A methionine on one strand of the target, a LytTR family transcriptional regulator from an unclassified Sphingobacterium, is surrounded by the valine, proline and tryptophan side chains of a nanobody's framework. All structures and binding outcomes here are computed rather than measured, and may be mistaken.

Target sequence: MILSQANDCHLALVDIPNGNQPLKLLPSDFIFAKSMDNYCMIYFRKDGMVKKQMVRITLSRLSELLNTRSIHRCHRSFLVNFEKILVKEGNAQGFLLRFADTEDCAVISRSALESVRPYLSD

Starting nanobody, numbered sequentially rather than by an antibody scheme: QVQLVESGGGLVQPGGSLRLSCAASGFALRYRGLYWVRQAPGKGPEWLSHMSASGSTIKYTDSVKGRFTISRDNAKNTLYLQMNSLKPDDTAVYYCVALANFLTGTYYWGQGTQVTVSS

That methionine, target M54, meets binder V37, P45, W47 and W109. Binder Y35 in CDR1 lies against target M36 and M41, CDR2 reaches target K52 and E103, and CDR3 extends across target D37, S77, F78 and V107. This design is the current lead at the outset, and all mutations are in the binder.

The first variant combines V to L at position 97, T to N at position 104 and G to I at position 105, and is predicted to bind far more loosely than the current lead. Binder V97 only grazes target M36, while the backbones of T104 and G105 hydrogen-bond to target S77 and D37, respectively. The variant has no reliable pose. Isoleucine may crowd the loop, but the three effects cannot be separated.

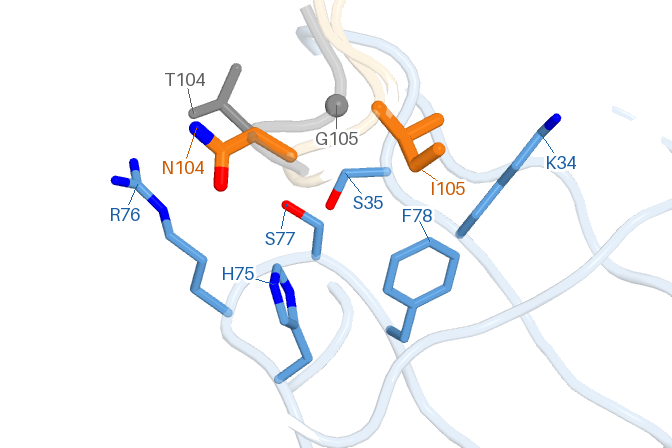
G to I at position 105 and T to N at position 104, overlaid on the lead's pose, with old side chains gray, new ones orange and target residues, including S77 and F78, blue. Here and below, any dashes link polar atoms that lie close in one sampled model; a bond that most other predictions lack is treated as absent in the text.

With Y to K at position 35, K to R at position 59 and T to G at position 104, predicted binding strength shrinks sharply. Binder Y35 hydrogen-bonds to target K34, whereas binder K59 has no stable contact. No dependable complex emerges, plausibly because lysine removes a ring from the methionines and brings like charges together.

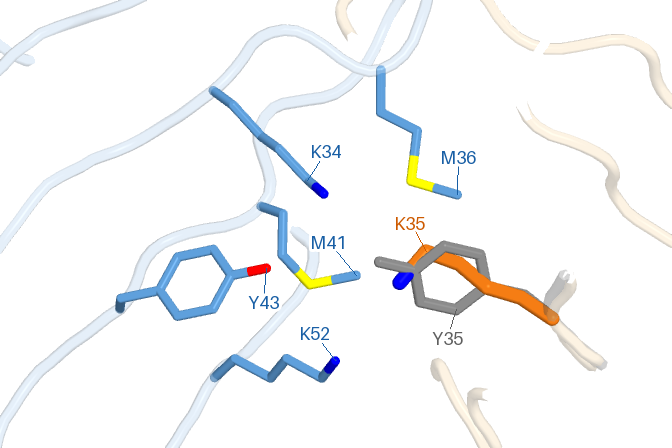
Y to K at position 35, overlaid on the lead's pose beside target K34, M36 and M41.

A variant with Y to N at position 35, G to Y at position 105 and Y to S at position 107 is expected to bind much worse. It replaces both tyrosines that cover target M36 with small polar residues and adds bulk where there was none. Either could explain why it cannot be confidently placed.

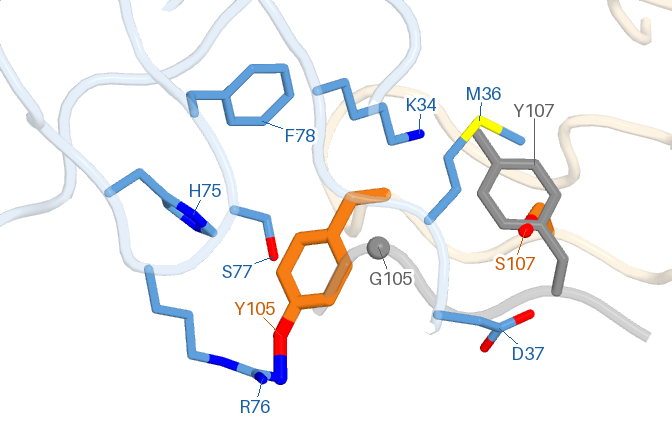
G to Y at position 105 and Y to S at position 107, near target M36, D37 and F78.

With G to N at position 105 alone, modelled binding is diminished. Glycine's backbone bond to target D37 gives way to a hydrogen bond with the target S35 backbone and packing against S77 and F78. Binder Q39 and W109 gain contacts, but F102 leaves target F78, and binder L103 and Y107 lose backbone bonds. The disturbance to the loop appears to outweigh the gains.

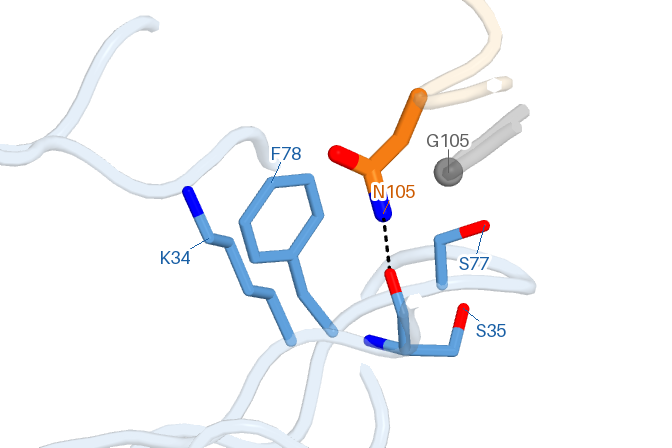
G to N at position 105, with target S35, S77 and F78.

Combining Y to F at position 35, V to P at position 97 and F to Y at position 102 gives a far looser predicted binder. Binder F102 normally sits among target F78, C105 and V107, a nonpolar patch that may not suit a hydroxyl, and proline can distort a strand. Without a trustworthy pose, both ideas remain conjecture.

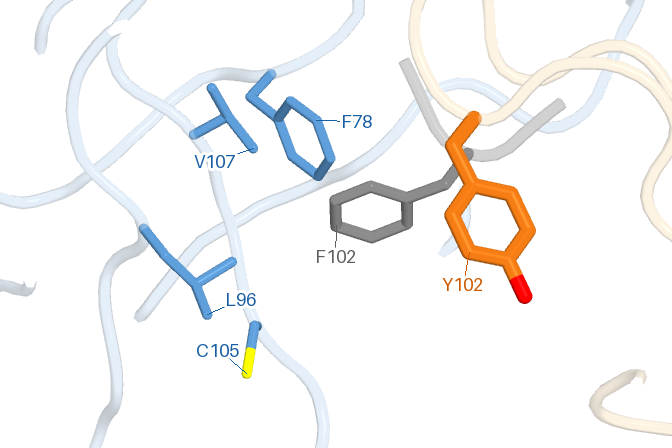
F to Y at position 102, overlaid on the lead's pose among target F78, L96, C105 and V107.

For Y to F at position 35 by itself, computed binding strength falls steeply. Phenylalanine keeps the ring that lies on target M36 and M41 but lacks the hydroxyl that bonds to target K34. That so small a deletion leaves no credible pose suggests that this bond anchors the interface.

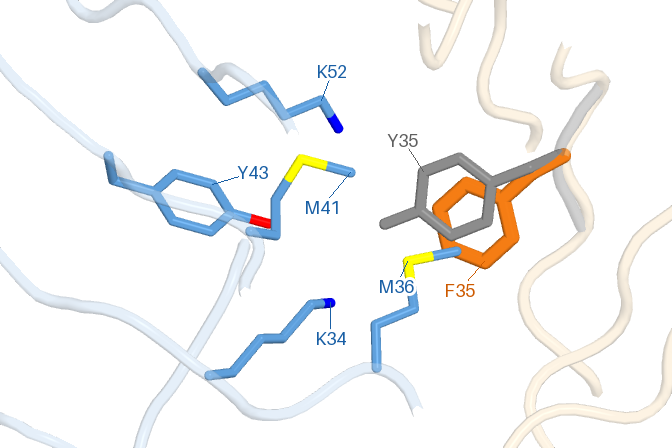
Y to F at position 35, overlaid on the lead's pose beside target K34, M36 and M41.

The variant with G to H at position 105 is predicted to bind much worse. Its placement is uncertain, but a rigid ring may not fit where glycine brings the backbone close to target D37.

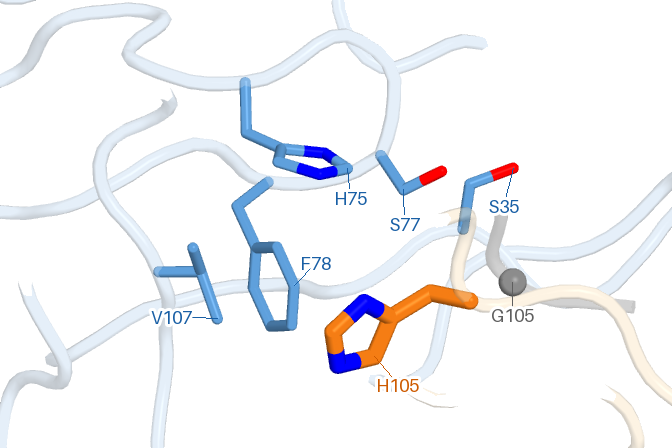
G to H at position 105, with target S35, H75, S77 and F78.

With Y to H at position 35, V to L at position 97 and L to V at position 103, expected binding is greatly diminished. Binder L103 rests on target V107 and bonds through its backbone to target S77. No convincing pose remains. Valine may fall short of the former, and histidine may not reach target K34 as tyrosine does.

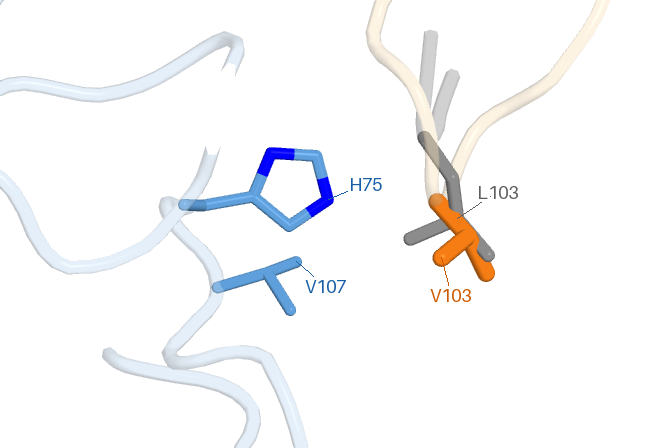
L to V at position 103, with target H75 and V107.

Together, Y to F at position 35, L to Y at position 103 and T to L at position 104 make the modelled binding far looser. The complex is again unresolved. Losing the hydroxyl that bonds to target K34 is damaging alone, so this says little about the two CDR3 mutations.

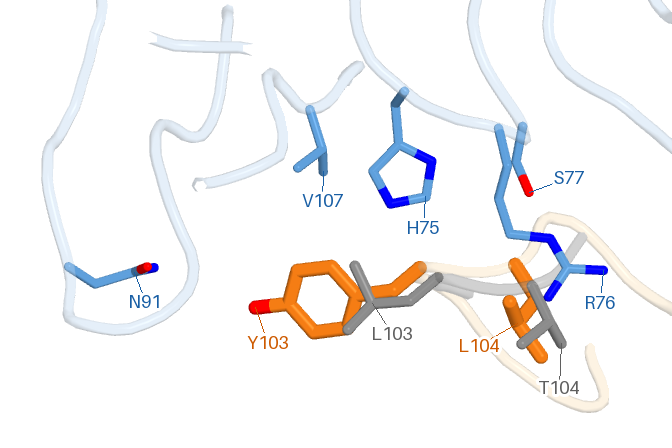
L to Y at position 103 and T to L at position 104, overlaid on the lead's pose near target H75, S77 and V107.

For V to I at position 97, predicted binding strength persists at about the same level. Both side chains merely brush target M36, so the added carbon seems to contribute little, and binder Y107 loses its packing against target D37. The starting design remains the current lead.

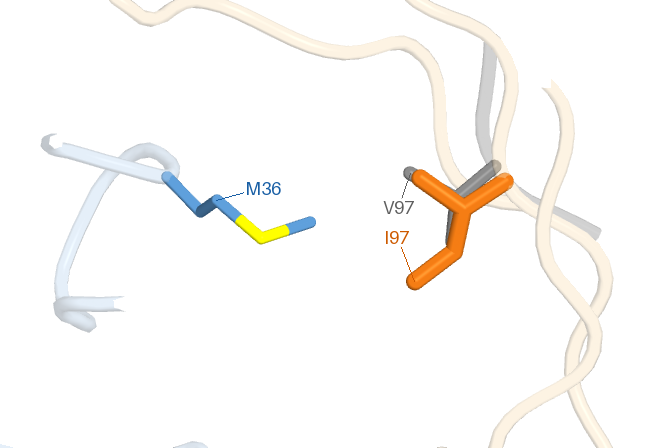
V to I at position 97, beside target M36.

With L to Y at position 103 alone, the nanobody is expected to bind better. Tyrosine keeps leucine's contacts with target S77 and V107, and adds packing against target Q93 and a backbone bond to H75. Binder G105 gains a backbone bond to target S77, although Y107 stops packing against target D37. The longer aromatic side chain appears to reach surface that leucine leaves uncovered, and this variant becomes the current lead.

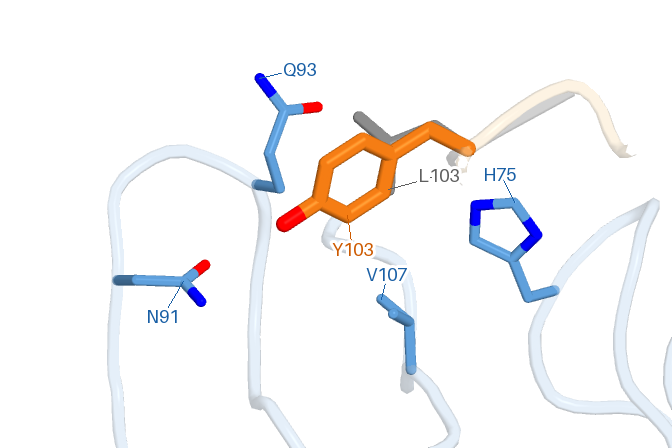
L to Y at position 103, with target H75, N91, Q93 and V107.

On adding S to G at position 56, T to S at position 57 and G to N at position 105, computed binding is enhanced. Position 56 has no stable contact either way, and serine at 57 keeps the hydrogen bond to target E103 without threonine's packing. Asparagine again engages target S35, S77 and F78 in place of glycine's backbone bonds. Binder Y103 gains a bond to target N91, and W109 settles against target M36 and D37, while binder F102, T104 and Y107 give up contacts. Since asparagine was unfavorable in the starting design, its value may depend on Y103 or the CDR2 mutations. All three mutations are carried forward.

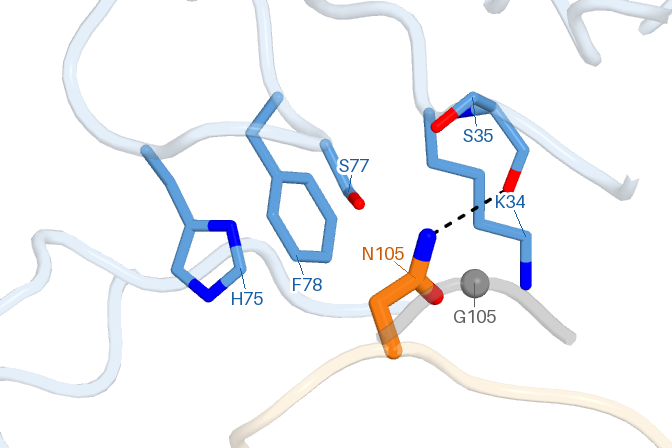
G to N at position 105, with target S35, H75, S77 and F78.

Changing N to I at position 105 gives a binder predicted to be far looser than this new lead. Isoleucine's branched, nonpolar side chain cannot replace asparagine's hydrogen bond to the target S35 backbone and may crowd target S77 and F78, though no reliable pose confirms this.

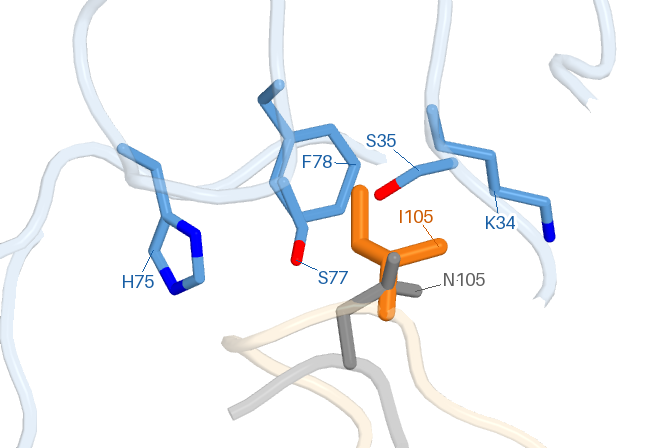
N to I at position 105, overlaid on the lead's pose near target S35, S77 and F78.

With S to K at position 57, T to Y at position 104 and Y to F at position 107, modelled binding strength drops greatly. In the current lead, binder S57 bonds to target E103, T104 skims target H75 and S77, and Y107 bonds to target K34 while covering M36. Losing another hydroxyl at that lysine is a plausible cause, but the mutations are not isolated and the pose is uncertain.

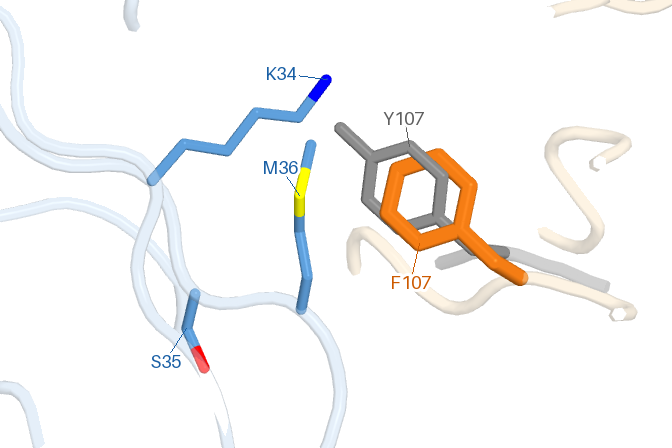
Y to F at position 107, with target K34, S35 and M36.

The variant with S to P at position 57, Y to W at position 103 and T to R at position 106 is predicted to bind better. Tryptophan loses tyrosine's hydrogen bond to target N91 but keeps the backbone bond to H75, and extends the packing on target N91, Q93 and V107 to L96. Proline gives up the bond to target E103, arginine finds no lasting partner, and binder K43 now touches target N20. The larger ring is the likeliest contributor, although it is not tested alone. All three mutations are kept.

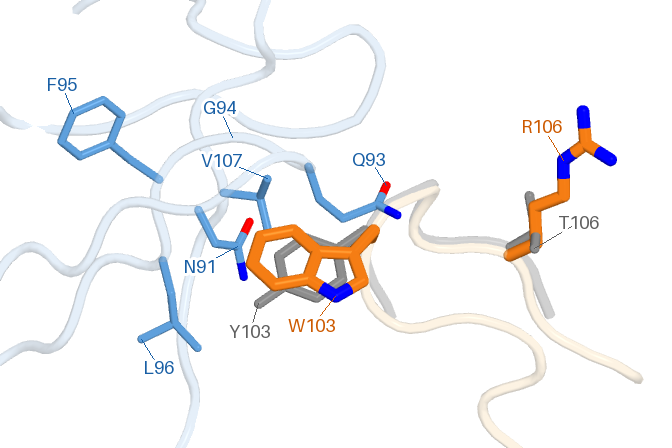
Y to W at position 103 and T to R at position 106, with target N91, Q93, L96 and V107.

This last variant is the best overall, and is predicted to bind far better than the starting design. It carries G56, P57, W103, N105 and R106.

Final sequence: QVQLVESGGGLVQPGGSLRLSCAASGFALRYRGLYWVRQAPGKGPEWLSHMSASGGPIKYTDSVKGRFTISRDNAKNTLYLQMNSLKPDDTAVYYCVALANFWTNRYYWGQGTQVTVSS

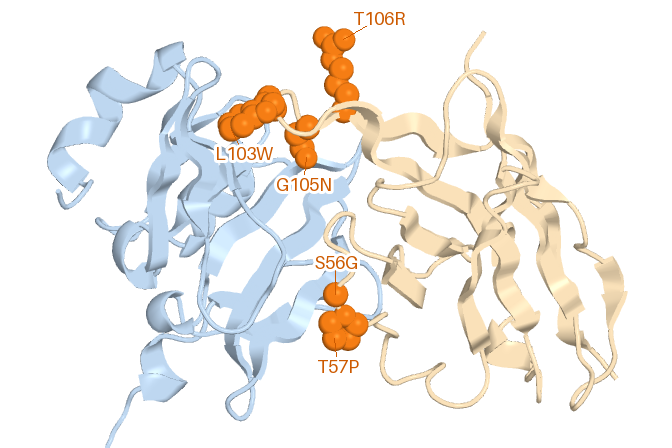
The final complex, with the target pale blue, the binder pale orange and side chains that differ from the start as orange spheres.

The predictions favor a binder that covers the target's methionines while offering polar partners to its lysines. Tyrosine at position 35 is the clearest requirement, with its ring on target M36 and M41 and its hydroxyl at K34. Binder Y107 appears to play a similar part, on weaker evidence. Binder V37, P45 and W47 cover target M54, W109 lies on target M36 and Y39, and H50 and D62 meet target K52 and K51, although none of these is varied.

In CDR3, the predictions favor a large aromatic residue at position 103, beside the retained F102, to cover the surface around target L96 and V107. Position 105 suits glycine or, in the later background, an asparagine that bonds to the target backbone. Enlarging valine to isoleucine at position 97 offers no evident gain. The changes to avoid are replacing Y35, even with phenylalanine, and placing a ring or a branched hydrophobic side chain at position 105.